Biochemist: The target is a bacterial Rrf2 family transcriptional regulator, and the sequence shown may be only one domain of it.
Target sequence: MNKLMKLSTRGRYGTRLMVELARNYGKGPTSIAEISRKQDIPIKYLEQLIIPLKKADLVTSARGPKGGHMLSMPPEKINLWDILVLLESKSSLVDCLLDRSVCSHTATCPVRPVWGRALKALVQIFRSTTLRDVSEFQPQFEGELLPCNEDN
The binder is a 77-residue minibinder.
Starting binder sequence: EEFDFELFEDALIYYLRISDDEELKAAFIRARRKYSEKISKKIKAYSKKLAEAAEKEDTEKALRIIKDFISFLEENQ

A model of the two together, with the target as the first chain:
């Protein structure tokens, strides 16, 4: 059975990186080492994620002994869709709409409008969910995040 | 003939993803925060051009239209 919606490691790790920066917003920059420790993401991978995030003006950096990275704007101005559009390079979120093998008669397939509506609903959830929203919904214990499936 | 901004953005994002142009994606994310009411007429014109290119499956033209739109947003902040 084909997975309808699948986020890449890049998208998932990028979101966790941005949530960590949102939690520290207003408290100065956060070092890559601290993000790596808290989010369990390799330093080298975080370095690669920072590049596009800075190019998109979502993240800014400061040098020096208290240097690191921080959001370029308040977390309520960054939604999850911004992050996913930037970081997802394959059609993982829209594969069923782009992959005609799911529905061989795209124009006449009775289920394709349903897939379109489901995808639009998912995108609207991401568009309406800010980093402030996510950073304020903590698990019961610090450091507990919903598990990400790593079987891809 | 009401303008559907979300439909326009979905089409634009579709082309950004199939092009796999990270620089263009970054430019779009940076630029989209500068939408304003007074540029809505221009957005509608770009949406029409993009829809026509998409109907003809002309990906290269669609990408040129998107690059022009992003440049327009960056100039009109």
């Amino acid at each position: 059975m084909n997975k309808l919606m699948k986020l890449s490691t890049r998208g998932r790790y990028g979101t966790r990186l941005m949530v960590e920066l949102a939690r520290n917003y207003g408290k100065g920059p956060t070092s890559i080492a601290e993000i790596s420790r808290k989010q369990d993401i390799p330093i080298k991978y975080l370095e690669q994620l920072i590049i596009p995030l800075k190019k998109a003006d979502l993240v800014t950096s400061a040098r020096g002994p208290k240097g690191g990275h921080m959001l370029s704007m308040p977390p309520e101005k960054i939604n999850l869709w911004d992050i996913l559009v930037l970081l997802e390079s394959k059609s993982s979120l829209v594969d069923c709409l782009l992959d005609r093998s799911v529905c061989s008669h795209t124009a006449t397939c009775p289920v394709r409008p349903v897939w379109g509506r489901a995808l639009k609903a998912l995108v609207q959830i991401f568009r309406s969910t800010t980093l402030r929203d996510v950073s304020e919904f903590q698990p019961q214990f610090e450091g507990e995040l919903l598990p990400c499936n790593e079987d891809n | 003939e009401e303008f559907d901004f979300e439909l326009f953005e979905d089409a634009l994002i579709y082309y950004l993803r199939i092009s796999d142009d990270e620089e263009l994606k970054a430019a779009f994310i940076r630029a989209r925060r500068k939408y304003s009411e007074k540029i809505s007429k221009k957005i509608k014109a770009y949406s029409k051009k993009l829809a026509e290119a998409a109907e003809k499956e002309d990906t290269e033209k669609a990408l040129r239209i998107i690059k022009d739109f992003i440049s327009f947003l960056e100039e009109n902040q």
Every effect on binding we discuss comes from a computed interface score, not a laboratory measurement, and the structures are computed as well. The first trial is E6Y/D20N/A26L. In the starting binder, E6 on helix 1 lies at the edge of the target's K120, Q124 and R127, D20 in the loop has no lasting target contact, and A26 on helix 2 sits against the target's K55 and A56. What happens?

Structural biologist: The triple change is predicted to weaken binding, so the starting binder remains the parent sequence. The model no longer places the binder with confidence, so there are no new contacts to interpret. A26L puts a larger side chain where a small one had fitted, which may contribute, but the trial can't separate the three changes.

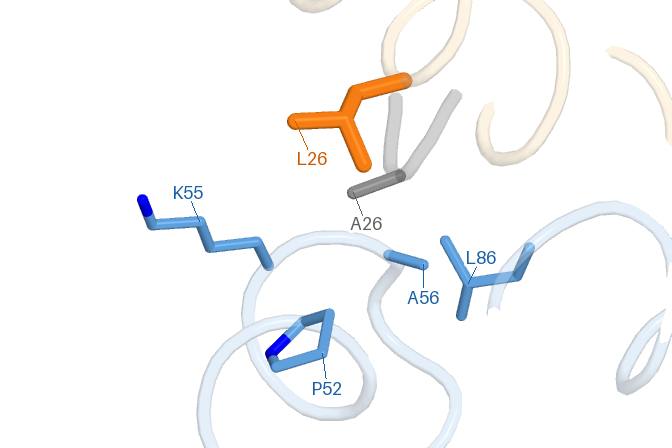
Close-up of A26L, with the old side chain in gray, the new one in orange and the target's P52, K55, A56 and L86 in blue. In every panel, a dashed line is a polar contact in that particular model; a bond that most other predictions lack is treated as absent in the text.

Biochemist: Next is R17M alone. R17 is on helix 1, and its side chain hydrogen-bonds to the backbone of the target's E88.

Structural biologist: R17M outperforms the parent sequence in silico, and M17 is carried forward. The hydrogen bond goes, and M17 instead lies against the target's V85, E88, S89 and L93. A flexible, uncharged side chain probably suits a patch that includes V85 and L93. There are costs elsewhere: the binder's E9 loses its salt bridge with R127, and I29 loses contact with V85.

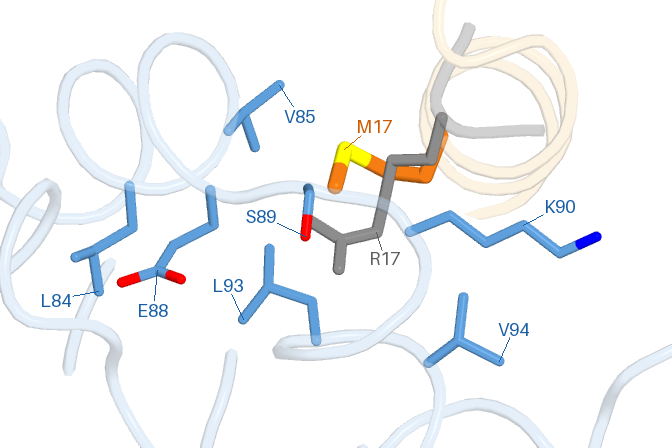
Close-up of R17M with the target's L84, V85, E88, S89, K90, L93 and V94.

Biochemist: With M17 in place, the trial is E6N. E6 now rests on the target's R127 and forms a salt bridge with it.

Structural biologist: The prediction hardly moves, and E6 stays in the parent sequence. N6 has no charge and only grazes R127, but the binder's E9, one helical turn along, picks up a salt bridge with that same arginine. That may be why losing the charge at position 6 costs so little.

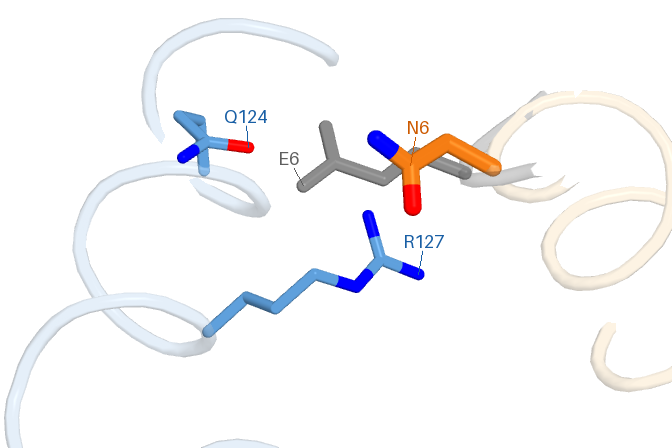
Close-up of E6N with the target's Q124 and R127.

Biochemist: Then Y14Q/R33H/E57A. Y14 on helix 1 just reaches the target's V102. R33 on helix 2 lies against M73 and forms a salt bridge with D82. E57, in a binder loop, has no lasting target contact.

Structural biologist: Binding is predicted to be about the same, and none of the three changes is kept. H33 still lies against M73 and hydrogen-bonds to D82, so a polar link to that acid survives, which may help explain the level result. Q14 just reaches L98 instead of V102, and A57 touches nothing. The binder's E6 does lose its contacts with R127.

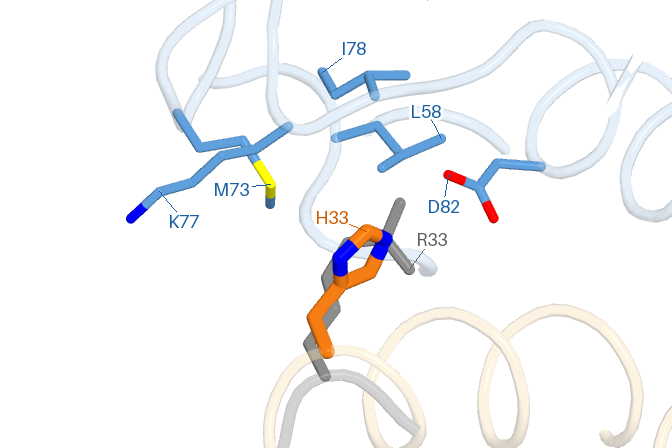
Close-up of R33H with the target's L58, M73, K77, I78 and D82.

Biochemist: Now I13V/Y14K/K25M. I13 on helix 1 covers the target's W81 and V85, and Y14 is still at the margin near V102. K25 on helix 2 lies along V85 and L86, while its side chain hydrogen-bonds to the backbone of V85 and E88.

Structural biologist: This is a large predicted gain, and V13, K14 and M25 all enter the parent sequence. V13 keeps both of its partner's contacts, K14 only brushes L97, and M25 still covers V85 and L86 without the hydrogen bonds. Around them, the binder's E9 regains its salt bridge with R127 and also touches W81, as F28 now does. An uncharged side chain at 25 plausibly suits V85 and L86, but the three changes came together, so none can claim the gain.

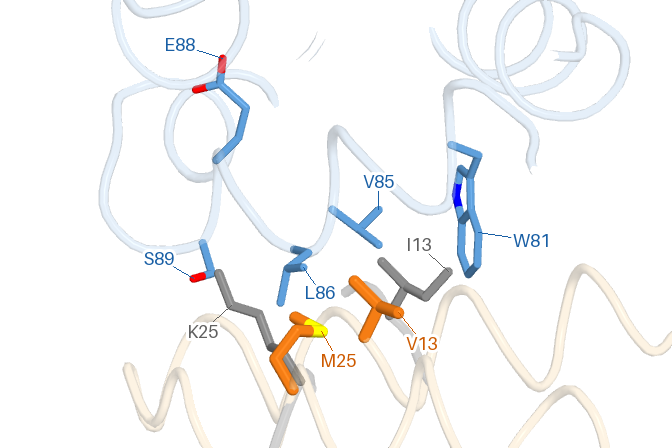
Close-up of K25M and I13V with the target's W81, V85, L86, E88 and S89.

Biochemist: On that new parent, I29V. I29 on helix 2 fills a space lined by the target's A56, L58, D82 and V85.

Structural biologist: I29V is predicted to weaken binding, so I29 stays. V29 still meets A56 and L58 but no longer reaches D82 or V85. Valine is smaller than isoleucine, and the lost coverage is the likely reason.

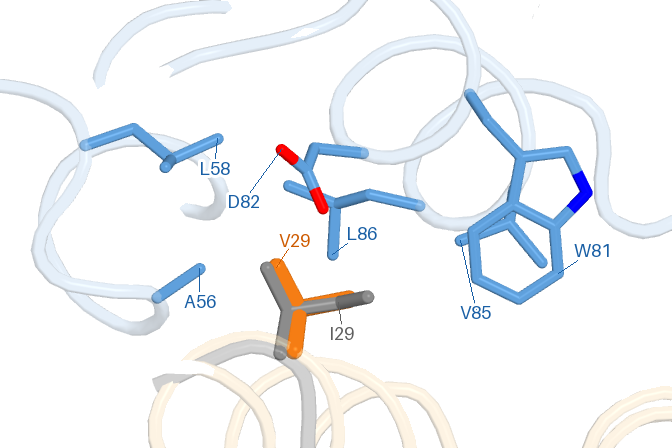
Close-up of I29V with the target's A56, L58, W81, D82, V85 and L86.

Biochemist: A26I comes next. A26 sits against the target's K55 and A56.

Structural biologist: A large predicted loss, and A26 is retained. I26 actually touches more of the target, adding P52 and L86 to K55 and A56. At the same time, the binder's M17 comes away from S89 and E22 from P52. The bulkier side chain may disturb its surroundings, although the contacts alone don't account for so large a drop.

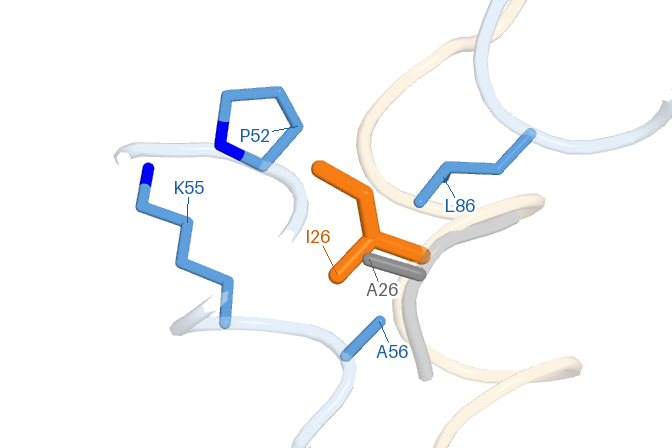
Close-up of A26I with the target's P52, K55, A56 and L86.

Biochemist: What about E22K? E22, near the start of helix 2, forms a salt bridge with the target's R10 and lies against P52.

Structural biologist: It underperforms the parent sequence by a wide margin in silico, so E22 remains. K22 has no lasting contact with the target. The change swaps a negative charge for a positive one close to R10, so attraction is probably replaced by repulsion.

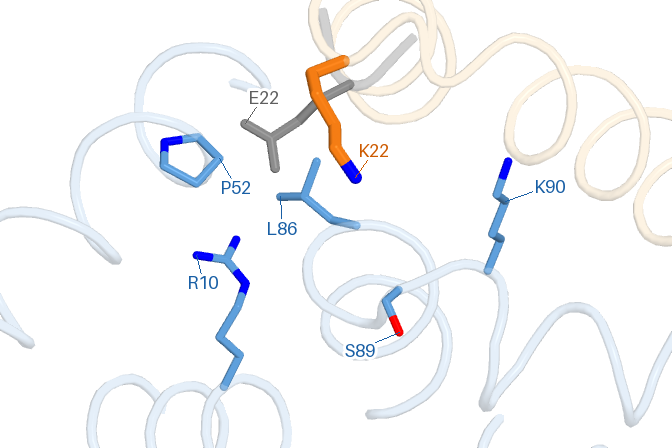
Close-up of E22K with the target's R10, P52, L86, S89 and K90.

Biochemist: R32N, then. R32 on helix 2 lies against the target's W81 and forms a salt bridge with D82, though it also sits near the like-charged R127.

Structural biologist: Binding is predicted to be much weaker, and R32 stays. The model can't settle on a reliable arrangement for this variant, so N32's contacts can't be read. Asparagine is shorter and uncharged, so it can't form the salt bridge with D82, which is the likeliest reason.

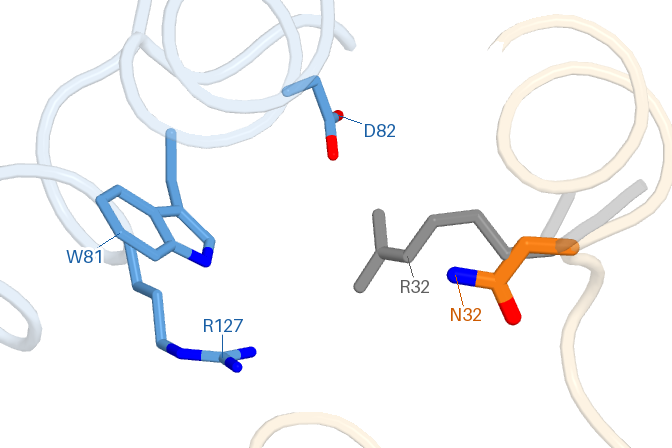
Close-up of R32N with the target's W81, D82 and R127.

Biochemist: The next change is E9M. E9 on helix 1 touches the target's W81 and holds a salt bridge with R127.

Structural biologist: The predicted loss is large, and E9 is kept. M9 has no lasting target contact. E6 takes up a salt bridge with R127, yet the binder's V13 leaves W81 and M17 leaves V85. Methionine has no charge to offer R127, and here a neighboring acid doesn't make up for it.

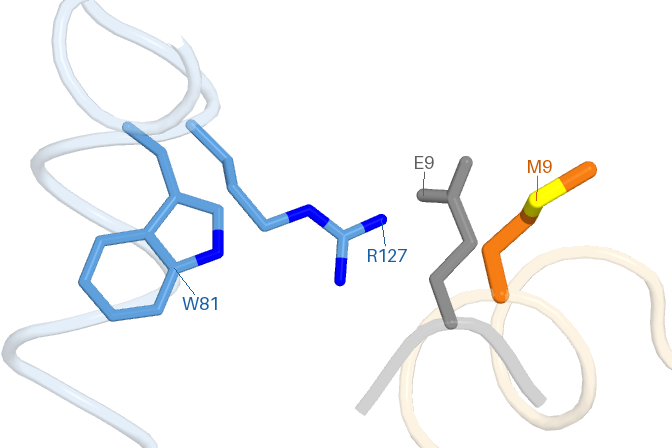
Close-up of E9M with the target's W81 and R127.

Biochemist: And E9R, at the same position against the same two target residues?

Structural biologist: Again the model predicts far weaker binding, and the parent sequence stands. R9 faces R127 with a matching positive charge, so repulsion probably replaces the salt bridge. The binder's F28 also loses W81, and M17 loses V85.

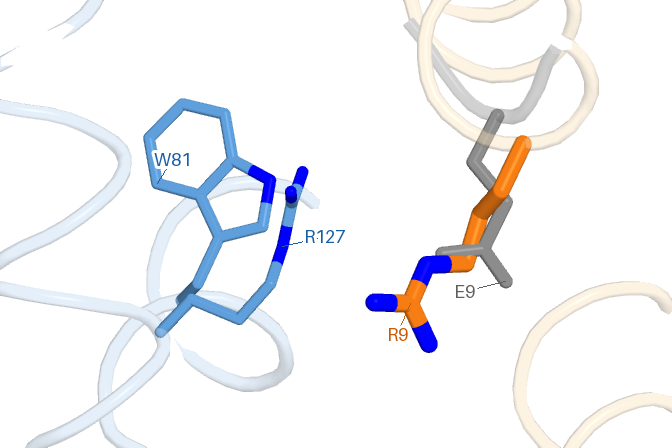
Close-up of E9R with the target's W81 and R127.

Biochemist: Now a triple on helix 2: E22I/M25R/R32K. E22 pairs with the target's R10 and touches P52, M25 covers V85 and L86, and R32 lies on W81 and pairs with D82.

Structural biologist: The triple comes out level with the parent sequence and isn't adopted. I22 keeps P52 but gives up the salt bridge with R10. R25 touches L86, and its side chain hydrogen-bonds to the backbone of E88. K32 keeps the salt bridge with D82, since lysine is also positive, and that may limit the damage. The binder's E9 and V13 both lose W81, so gains and losses seem to cancel in a way this trial can't divide up.

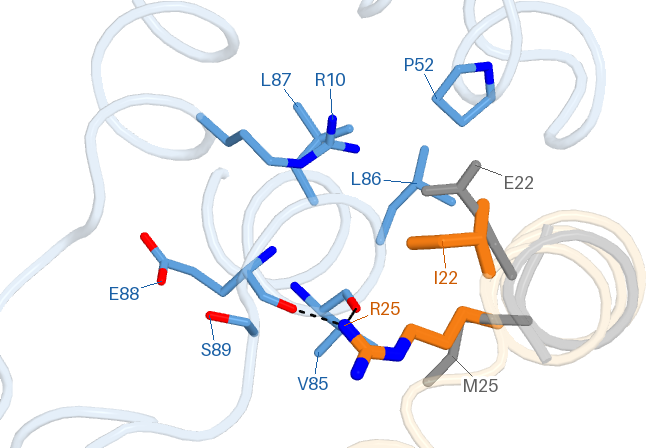
Close-up of M25R and E22I with the target's R10, P52, V85, L86, L87, E88 and S89.

Biochemist: M25R is then tried by itself, with M25 still covering V85 and L86 in the parent.

Structural biologist: Alone, it is predicted to weaken binding, and M25 stays. R25's side chain hydrogen-bonds to the backbone of V85 and L86 and still touches V85, but its charge lies near the target's R10. That repulsion is a likely cost. The binder's E9, V13 and F28 all lose contact with W81 too.

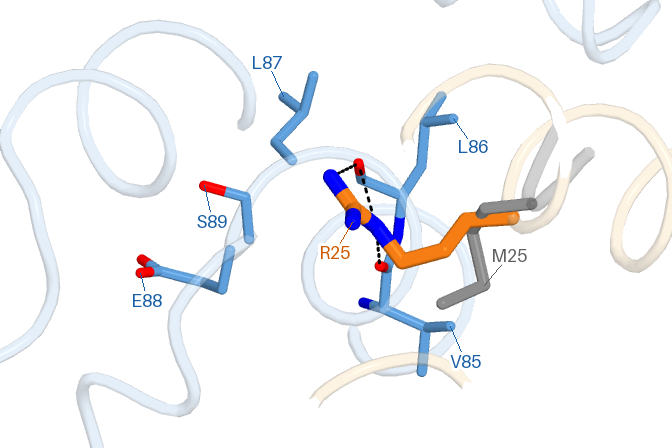
Close-up of M25R with the target's V85, L86, L87, E88 and S89.

Biochemist: E23D keeps the charge and shortens the side chain. E23 on helix 2 only just reaches the target's K55.

Structural biologist: This one is predicted to strengthen binding, and D23 joins the parent sequence. D23 forms a salt bridge with K55. Since both residues are acidic, the benefit probably comes from the shorter side chain placing its charge better here.

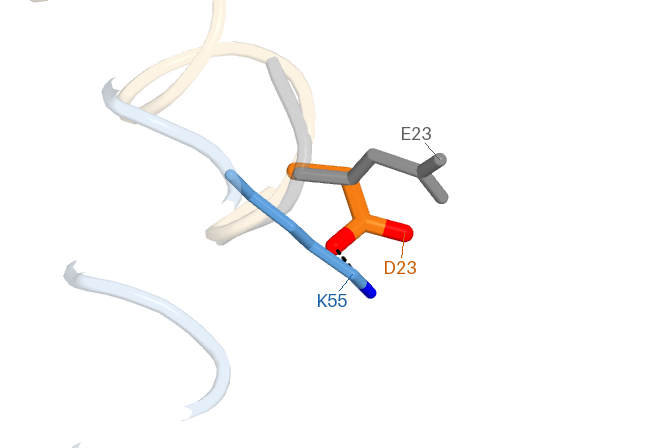
Close-up of E23D with the target's K55.

Biochemist: With D23 aboard, I29V/R33K/I70L. I29 covers the target's A56, L58, D82 and V85, R33 touches M73 and pairs with D82, and I70, on the binder's last helix, has no lasting target contact.

Structural biologist: The model predicts a steep loss, and all three original residues stay. V29 again misses D82 and V85, as it did alone. K33 keeps M73 and the salt bridge with D82, and its side chain adds a hydrogen bond to the backbone of K77. L70 touches nothing. The smaller V29 probably contributes, but the trial doesn't show how much each change costs.

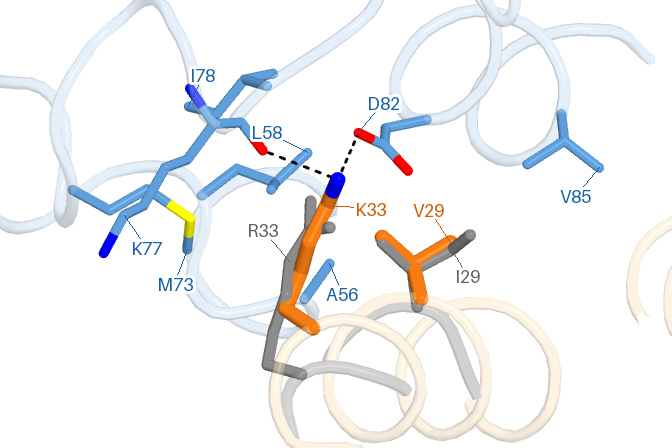
Close-up of R33K and I29V with the target's A56, L58, M73, K77, I78, D82 and V85.

Biochemist: Back to the loop for D20L. D20 now lies against the target's K90.

Structural biologist: No real difference is predicted, and D20 is left in place. L20 lies against K90 as well. An acid and a greasy side chain do equally well, which suggests that charge matters little at this spot.

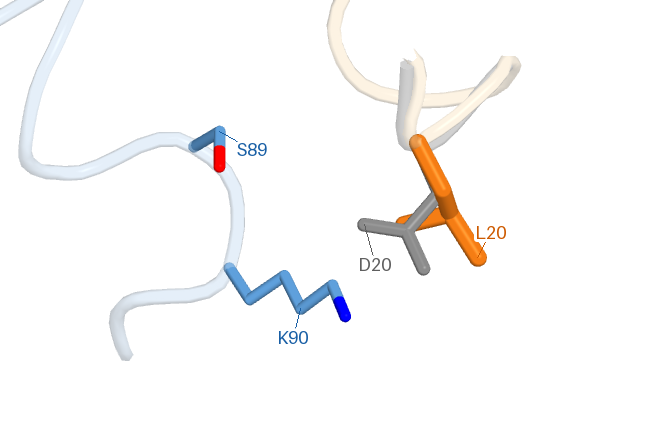
Close-up of D20L with the target's S89 and K90.

Biochemist: Then D10L/E22L/R32G. D10 on helix 1 forms a salt bridge with the target's R127, E22 pairs with R10 and touches P52, and R32 touches W81 and pairs with D82.

Structural biologist: The triple falls far behind the parent sequence in silico, and nothing is carried over. L10 covers W81 and L119, and L22 covers P52 and K55, but G32 reaches nothing. Three charged partners for R127, R10 and D82 disappear together, which is the likely problem, though their shares can't be separated.

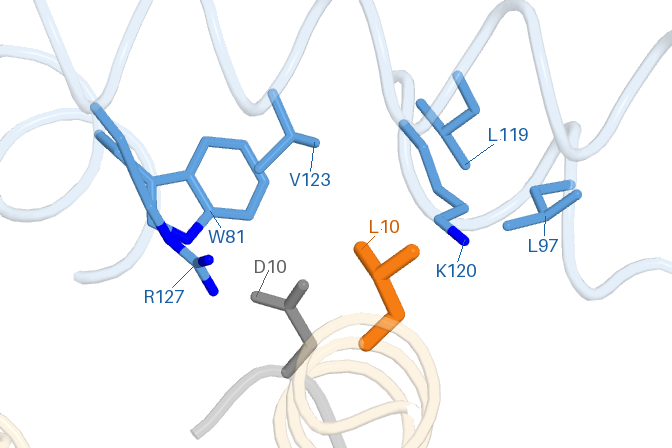
Close-up of D10L with the target's W81, L97, L119, K120, V123 and R127.

Biochemist: Last, E22K is repeated, this time with D23 beside it. E22 still pairs with the target's R10 and touches P52.

Structural biologist: It is once more a large predicted loss, so E22 stays. K22 just grazes E88 and S89, and the binder's E9 and V13 lose W81. As before, a positive charge in place of an acid near R10 is the probable cause.

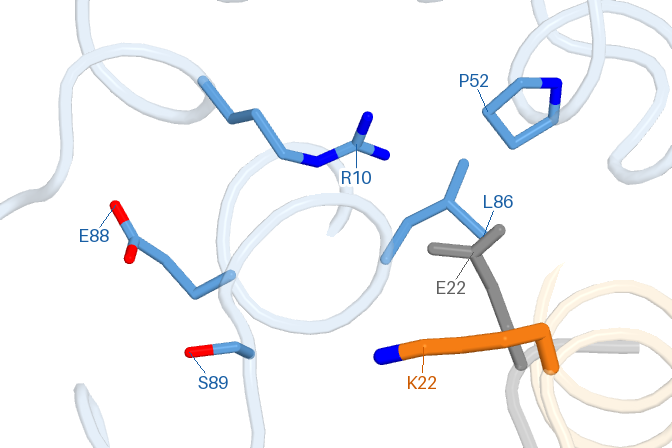
Close-up of E22K with the target's R10, P52, L86, E88 and S89.

Biochemist: Which design finishes as the best?

Structural biologist: The one carrying I13V/Y14K/R17M/E23D/K25M, which is predicted to bind far better than the starting binder.
Final binder sequence: EEFDFELFEDALVKYLMISDDEDLMAAFIRARRKYSEKISKKIKAYSKKLAEAAEKEDTEKALRIIKDFISFLEENQ

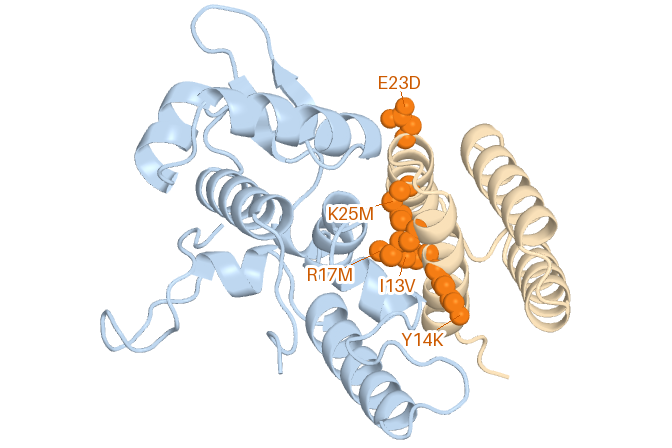
The whole final complex, with the target in pale blue, the binder in pale orange and the side chains that differ from the start as orange spheres.

Biochemist: So what does this target want from a binder?

Structural biologist: The predictions favor two helices that cover a greasy strip and match the charges around it. The strip centers on the target's W81 and V85, with A56, L58 and L86 nearby. Position 29 wants isoleucine, as valine loses alone and again in company. Position 17 favors methionine over arginine. So does position 25 when tested alone, although arginine there breaks even alongside E22I and R32K. V13 belongs to a winning trio, so its own share is unknown.

Around the strip, charge has to match. Position 9 wants an acid for R127, since both methionine and arginine cost a great deal. D10 faces the same arginine, but was replaced only within a losing trio. Position 6 is more forgiving, as asparagine does about as well. At 22, avoid lysine near R10. Whether a greasy residue can serve there is open, because isoleucine and leucine appear only in mixed trials. At 23, aspartate is favored over glutamate for K55.

Position 32 wants a positive side chain for D82. Asparagine fails there, while lysine holds level, but only in a combination. Position 33 also meets D82, and histidine is tolerated there within a neutral trio. Position 26 should stay small: isoleucine is costly, and leucine appears only in a losing trio. The loop at 20 has some freedom, since aspartate and leucine come out even.

The broader lesson is that more contact isn't always better. I26 touches more of the target than A26 and is still predicted to bind far less well.